Biochemist: What is the target?

Structural biologist: PqqD, a pyrroloquinoline quinone biosynthesis protein from Alphaproteobacteria. The site spans helices and adjoining strands and loops.

Biochemist: The target sequence is: MIGATSQPRLARGVRLQADRVRGGFNLLAPEHVLRVNASSVAILDLCDGQRSLDQIVDQLATNYAIDRDRIERDARALLDDLVARRMVEA

The starting binder, a nanobody, is: QVQLVESGGGVVQPGRSLRLSCAASGFTFIISIMGWYRQAPGKQRELVAYIAGRDGITRYADSVKGRFTISRDNSKNTMYLQMNSLKPEDTAVYYCARFDLWDTEPAYWGQGTQVTVSS

Folding the sequences together gives this model.
Amino acid sequence: MIGATSQPRLARGVRLQADRVRGGFNLLAPEHVLRVNASSVAILDLCDGQRSLDQIVDQLATNYAIDRDRIERDARALLDDLVARRMVEA
Amino acid sequence: QVQLVESGGGVVQPGRSLRLSCAASGFTFIISIMGWYRQAPGKQRELVAYIAGRDGITRYADSVKGRFTISRDNSKNTMYLQMNSLKPEDTAVYYCARFDLWDTEPAYWGQGTQVTVSS
């Protein structure tokens, strides 16, 4: 489970790529493709293996002027799911 | 009401530069996720670049990295695309677009501006 001090990053071979058909983004891994919304892209853009989850959440709350508890919940849910899928390492 | 109005398109020779502008109104610009898309004749619309949040986090399509720069001026509610070293394959209608944070695809589009790169 992702904790406040975890330093998430995309796993090797995983990348964000534009969805040519629908104009959004896909998260591409060797075994599958996952379509992601703009908040997921915003979260993953900060997952550089250097920022802690706490730092990521603080920056998102500031960048988008959104409730910190809301974005923390969404970030944890996203990142826990992606760790389970082996698309994010923490 | 949300409005996105592109300008700055034109006809240029390969290797030249153009700067596109997208004037935005009807929403809180500084915290929005904005992007440039393009559509060449007979092709699907594709993302060129995007810029998001107060910090202006950016991403680029591989085909334009190093040549194009997305930016914005929050005091003017305007997003820009600086296009350097233009190639014939950059010929397209360029659209600005806005995402809502919880959407998987852009909710709002401009009407487009034509860029033509030809000798």
């Amino acid at each position: 489970m992702i904790g406040a001090t975890s330093q998430p990053r995309l796993a090797r071979g995983v990348r964000l790529q534009a969805d040519r058909v629908r104009g959004g983004f896909n998260l591409l891994a060797p075994e599958h493709v996952l379509r992601v919304n703009a908040s997921s892209v915003a979260i993953l853009d900060l997952c550089d293996g250097q920022r802690s989850l706490d730092q990521i959440v603080d920056q998102l709350a500031t960048n988008y002027a959104i409730d910190r508890d809301r974005i923390e919940r969404d970030a944890r849910a996203l990142l826990d799911d992606l760790v389970a899928r082996r698309m994010v390492e923490a | 009401q949300v409005q996105l109005v592109e300008s700055g398109g034109g006809v240029v020779q390969p290797g030249r530069s153009l700067r596109l502008s997208c004037a935005a109104s009807g929403f809180t610009f500084i915290i929005s996720i904005m992007g440039w898309y393009r559509q060449a004749p007979g092709k699907q619309r594709e993302l060129v670049a995007y810029i998001a949040g107060r910090d202006g986090i950016t991403r680029y399509a591989d085909s334009v990295k190093g040549r194009f720069t997305i930016s914005r001026d929050n005091s003017k509610n305007t997003m820009y695309l600086q296009m350097n070293s233009l190639k014939p394959e950059d010929t397209a209608v360029y659209y600005c677009a806005r995402f809502d944070l919880w959407d998987t695809e852009p909710a709002y589009w401009g009407q487009g501006t034509q860029v033509t790169v030809s000798s």

Structural biologist: Numbering runs sequentially along each chain, with no antibody scheme. Every structure and change in binding is predicted, not measured.

Biochemist: Each round mutates the best binder so far, the reference. Tell me what Leu101His does to affinity.

Structural biologist: Lowers it, by prediction. Leu101 in CDR3 rests against target Ser39, Tyr64 and Ile66, with a backbone hydrogen bond to Ser39. The variant cannot be placed reliably, but polar histidine probably suits that largely hydrophobic patch poorly.

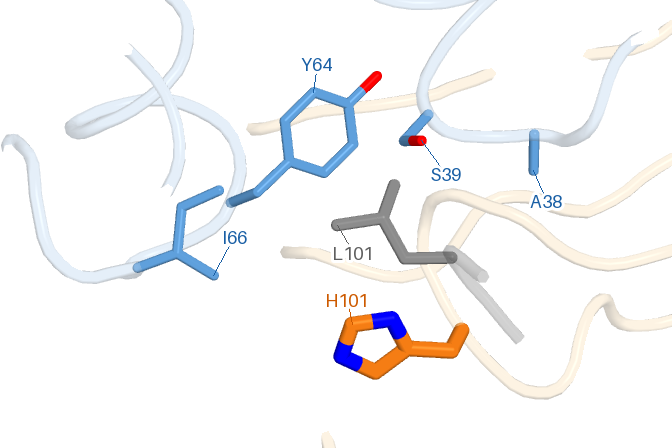
Leu101His overlaid on the reference pose, with the old side chain gray, the new orange, and target Ser39, Tyr64 and Ile66 blue. Only one of the repeated predictions is pictured each time, with dashes for its possible hydrogen bonds; the text follows the consensus of the predictions, so the two can differ.

Biochemist: Does Tyr50Ser with Gly53Arg improve binding, or is it a liability?

Structural biologist: It's a predicted liability. In CDR2, Tyr50 covers target Phe25 and Val41 and hydrogen-bonds to Asp45, while Gly53 grazes target Asn63 and Tyr64. The new pose is uncertain; losing the ring or adding arginine's bulk could be responsible.

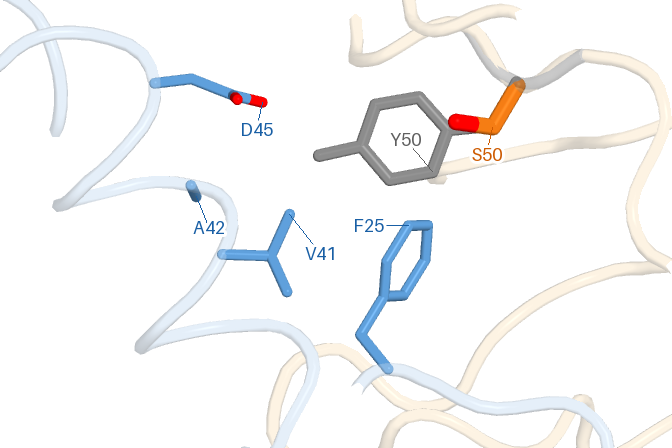
Tyr50Ser overlaid on the reference pose, beside target Phe25, Val41 and Asp45.

Biochemist: Any binding penalty from Tyr50Gly with Leu101Phe?

Structural biologist: Yes, a computed penalty. Glycine removes the tyrosine's ring and hydroxyl, and phenylalanine enlarges the side chain facing target Tyr64 and Ile66. No dependable pose emerges, and the two effects can't be separated.

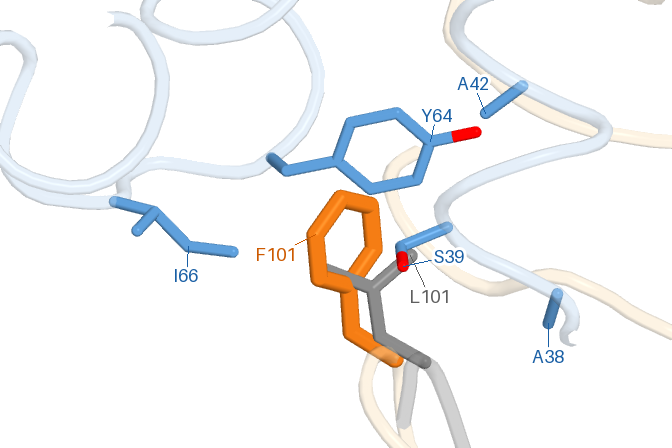
Leu101Phe beside target Ser39, Tyr64 and Ile66.

Biochemist: Does the Ile33Phe variant hold onto the target as well as before?

Structural biologist: Yes, and far better in the prediction, so it becomes the reference. This CDR1 isoleucine touches target Ala38 and Tyr64; phenylalanine keeps Ala38 and trades Tyr64 for Phe25 and Val41. The ring probably fills that hydrophobic patch more fully. Elsewhere, binder Phe99 reaches target Gly24, and binder Arg59 leaves target Leu16.

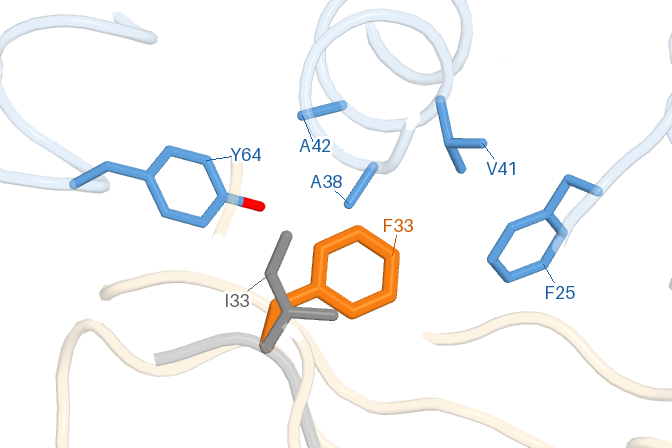
Ile33Phe among target Phe25, Ala38, Val41 and Tyr64.

Biochemist: Is Thr104Glu expected to be affinity-enhancing or affinity-reducing?

Structural biologist: Expected to be reducing. Thr104 in CDR3 touches target Asn37, and its backbone hydrogen-bonds to target Arg35. Glutamate finds no lasting partner. The binder also loses Asp55's hydrogen bond to target Asn63 and Phe99's contact with target Gly24.

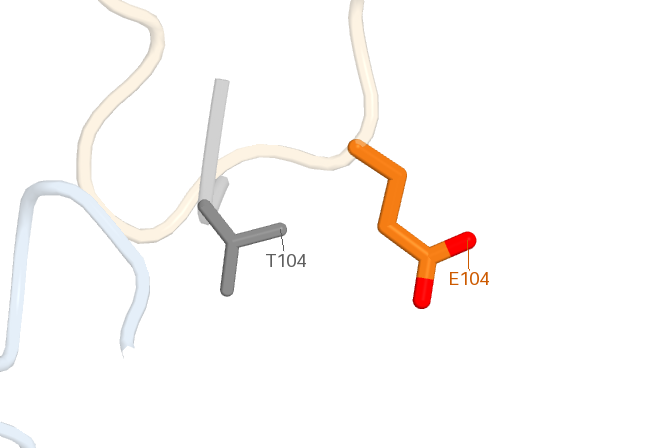
Thr104Glu, with the earlier binder overlaid on the new pose.

Biochemist: Tell me what Gly53Met with Ile57Lys does to affinity.

Structural biologist: Lowers predicted affinity sharply. Ile57 in CDR2 lies against target Asp45. Lysine might seem a natural partner for that acid, but there is no trustworthy pose to show a pairing. Methionine could also crowd the loop near target Asn63.

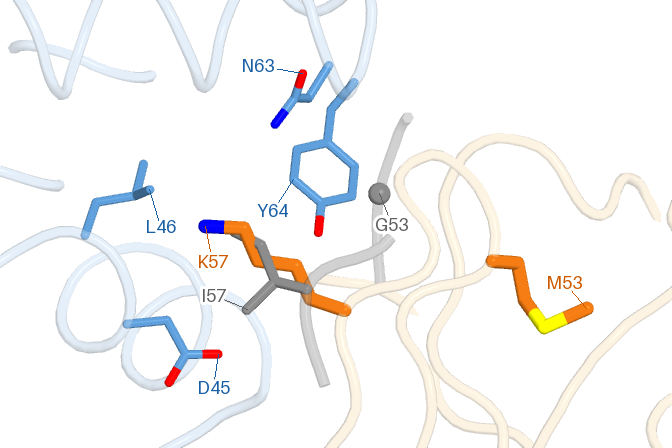
Ile57Lys and Gly53Met with target Asp45, Leu46, Asn63 and Tyr64.

Biochemist: Is Arg59Met with Thr104Ala an improvement or a liability?

Structural biologist: A large liability, as modelled. Methionine cannot make the salt bridge between CDR2's Arg59 and target Asp45, and alanine trims the side chain beside target Asn37. Either could matter, and the variant's placement is unresolved.

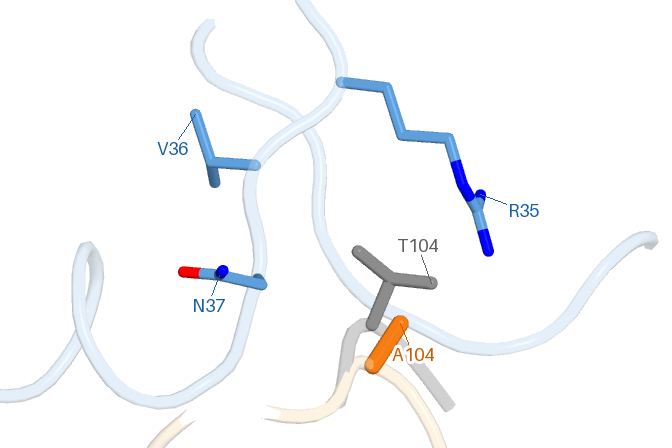
Thr104Ala near target Arg35, Val36 and Asn37.

Biochemist: Any penalty from Asp55Tyr with Thr104Trp?

Structural biologist: Yes, a heavy predicted one. Asp55 in CDR2 hydrogen-bonds to target Gln59 and Asn63, and Thr104 sits by target Asn37. Large aromatics may disrupt these compact polar contacts, though the modelled complex is too uncertain to say.

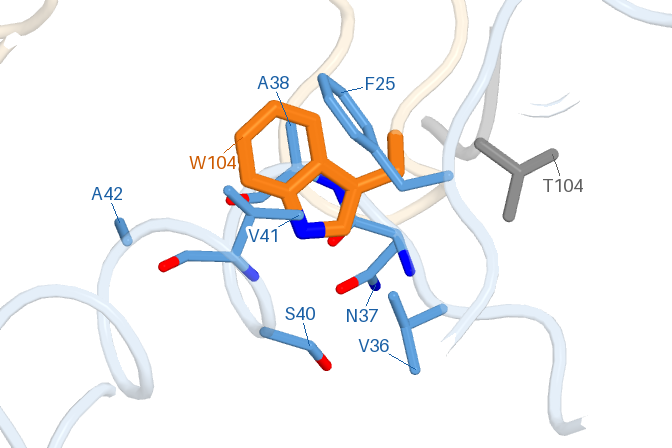
Thr104Trp overlaid on the reference pose, near target Phe25, Asn37 and Ala38.

Biochemist: With Asp103Gly and Glu105Leu, does the binder hold on as well?

Structural biologist: Yes, and better by prediction; both join the reference. In CDR3, Gly103 keeps the backbone hydrogen bond to target Ala38, which needs no side chain. Position 105 shifts from target Arg22 to Gly23. Shedding two charges may make the loop easier to bury, but the contacts don't explain the gain: framework Glu46 loses its salt bridge to target Arg20, and binder Thr104 its bond to target Arg35.

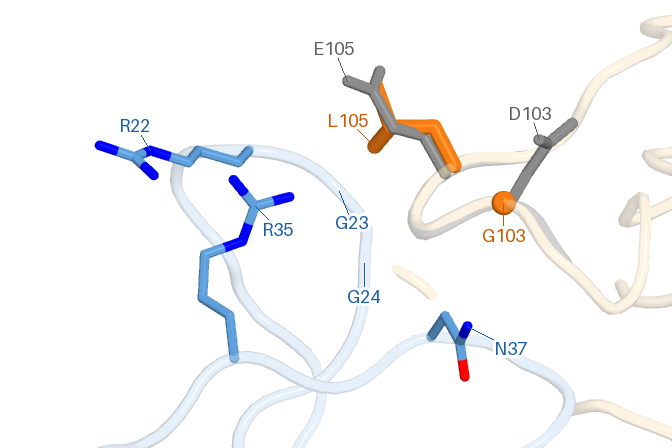
Asp103Gly and Glu105Leu with target Arg22, Gly23, Arg35 and Asn37.

Biochemist: On this reference, is Thr104Glu expected to enhance or reduce affinity?

Structural biologist: Expected to reduce it. Glutamate keeps threonine's contact with target Asn37 and adds a salt bridge to target Arg35, while binder Glu46 regains target Arg20. Those gains leave the result unexplained, although stripping water from a charge can cost more than pairing repays.

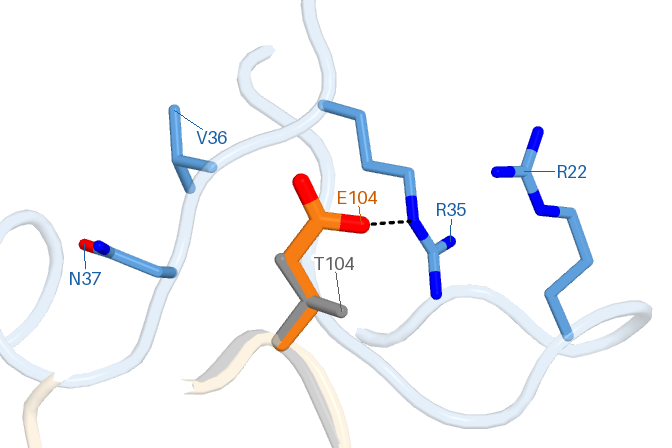
Thr104Glu near target Arg22, Arg35 and Asn37.

Biochemist: Tell me what Asp55Gln does to affinity.

Structural biologist: Lowers it, as computed. Aspartate hydrogen-bonds to target Gln59 and Asn63; glutamine retains only Asn63. The shorter, charged side chain seems better placed to reach both amides.

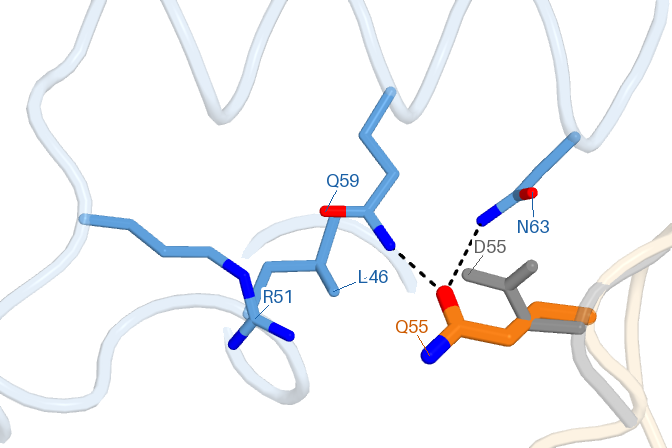
Asp55Gln beside target Gln59 and Asn63.

Biochemist: Does Ile31Thr with Gly53Tyr improve binding, or is it a liability?

Structural biologist: It's a serious predicted liability. In CDR1, position 31 keeps target Asn63 and Tyr64 but loses Ala65. Tyr53 gains a hydrogen bond to target Asn63, yet its neighbor Arg54 loses its bonds to target Thr62 and Asn63. Tyrosine may displace that neighbor, though neither mutation is isolated.

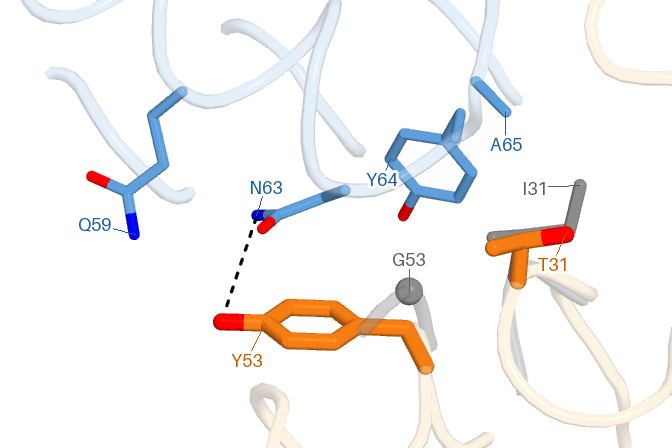
Ile31Thr and Gly53Tyr with target Asn63, Tyr64 and Ala65.

Biochemist: Any binding penalty from Phe99Trp?

Structural biologist: None predicted, and no bonus either, so Phe99 stays. Either ring at this CDR3 position meets target Phe25 and Ala38. Binder Leu101 gains a backbone hydrogen bond to target Ala38, without evident benefit.

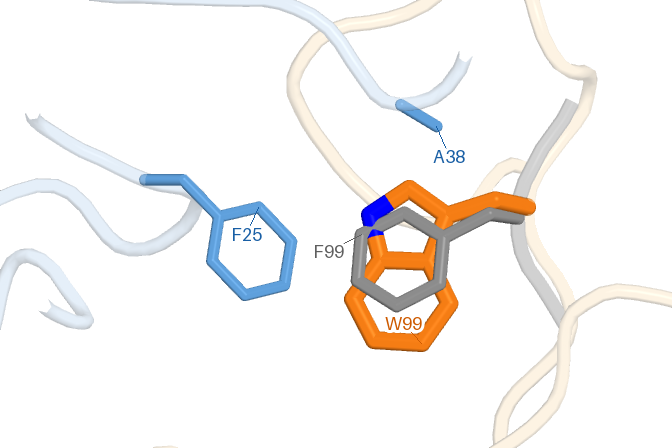
Phe99Trp beside target Phe25 and Ala38.

Biochemist: Does the Ala52Thr variant hold on as well as before?

Structural biologist: No, it's predicted to hold far less well. Ala52 in CDR2 nestles against target Tyr64, whereas threonine only brushes Tyr64 and Asp45. A branched, polar side chain probably fits that space badly.

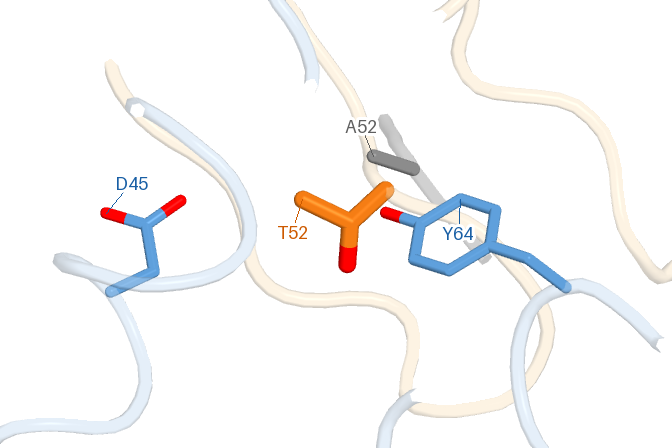
Ala52Thr near target Asp45 and Tyr64.

Biochemist: Is Ser32Ile with Ile57Trp expected to be enhancing or reducing?

Structural biologist: Expected to be strongly reducing. Ser32 in CDR1 skims target Tyr64, and Ile57 meets target Asp45. Both replacements add bulk, so crowding is plausible, but no convincing pose is available to check.

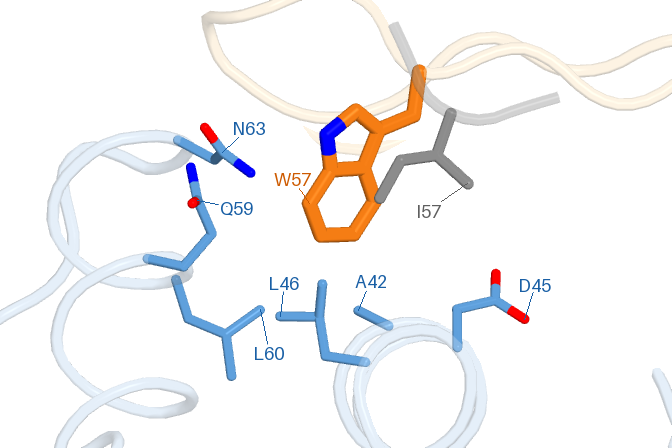
Ile57Trp among target Asp45, Leu46, Gln59 and Asn63.

Biochemist: Tell me what Thr28Pro with Phe99Trp does to affinity.

Structural biologist: Leaves predicted affinity about unchanged, and the reference stands. Position 28 in CDR1 has no stable target contact either way, and tryptophan again meets target Phe25 and Ala38. Binder Glu46 regains target Arg20, while binder Ile31 loses target Ala65.

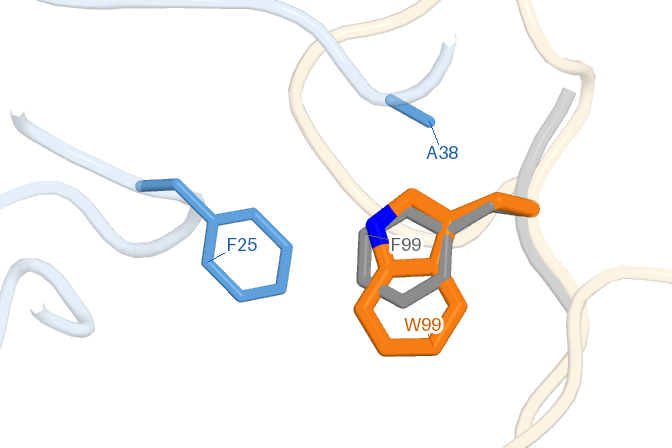
Phe99Trp with target Phe25 and Ala38.

Biochemist: Does Pro106Leu improve binding, or is it a liability?

Structural biologist: A major liability, by prediction. Proline hardly reaches target Gly23, and leucine only grazes Arg22. Along CDR3, however, Leu101 loses target Ile66, Gly103 its bond to target Ala38, and Thr104 its contact with target Asn37. Proline's rigidity probably holds the loop in shape.

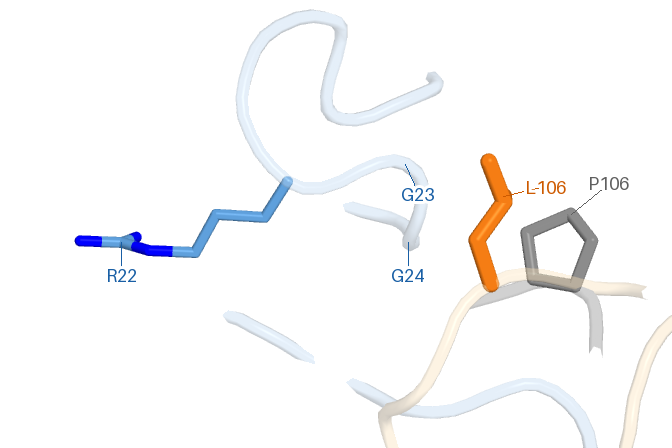
Pro106Leu near target Arg22, Gly23 and Gly24.

Biochemist: Any binding penalty from Thr28Pro with Phe29Ile?

Structural biologist: None; it's a predicted bonus, and both are kept. Neither CDR1 position steadily touches the target, before or after, so the effect is presumably indirect. Binder Glu46 regains target Arg20, and CDR3's Trp102 gains a hydrogen bond to target Asp74 while leaving Ser39. Binder Ile31 loses target Asn63, and binder Arg54 its bond to target Thr62. Thr28Pro's earlier neutral pairing hints at Phe29Ile, but that mutation never appears alone.

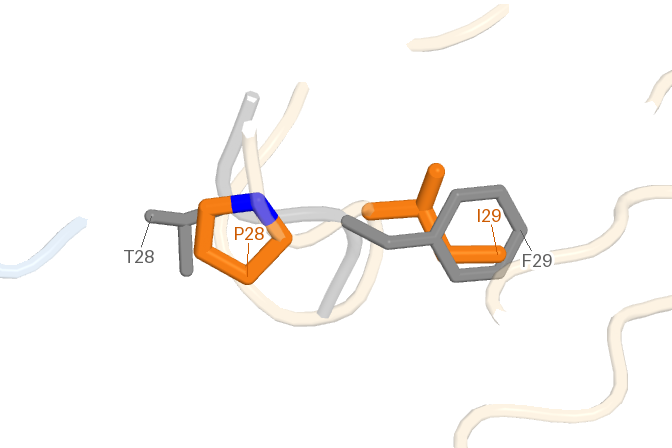
Thr28Pro and Phe29Ile in the binder.

Biochemist: Which design is best overall?

Structural biologist: The one carrying Thr28Pro, Phe29Ile, Ile33Phe, Asp103Gly and Glu105Leu. It is predicted to bind far better than the start, with a confidently modelled interface.

Its sequence is: QVQLVESGGGVVQPGRSLRLSCAASGFPIIISFMGWYRQAPGKQRELVAYIAGRDGITRYADSVKGRFTISRDNSKNTMYLQMNSLKPEDTAVYYCARFDLWGTLPAYWGQGTQVTVSS

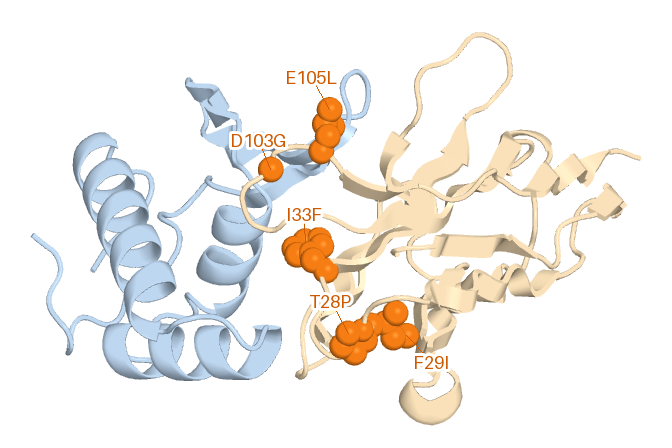
The final complex, with the target pale blue, the binder pale orange and the mutated side chains as orange spheres.

Biochemist: So what does this target want from a binder?

Structural biologist: The predictions favor aromatic cover over target Phe25, Ala38 and Val41, supplied by binder Phe33, Tyr50 and either phenylalanine or tryptophan at 99. Around target Tyr64 they favor the binder's aliphatic Ile31, Leu101 and small Ala52. Polar contacts complete the interface: binder Tyr50 and Arg59 meet target Asp45, binder Asp55 meets target Gln59 and Asn63, and the CDR3 backbone bonds to target Ala38 and Ser39.

In the binder's loops, they favor keeping Pro106 and the pairs Gly103 with Leu105 and Pro28 with Ile29. They disfavor histidine at 101, threonine at 52, glutamine at 55 and glutamate at 104, even when it forms a salt bridge. Shrinking Tyr50 or enlarging Gly53 or Ile57 also looks unfavorable, though that evidence comes only from paired mutations.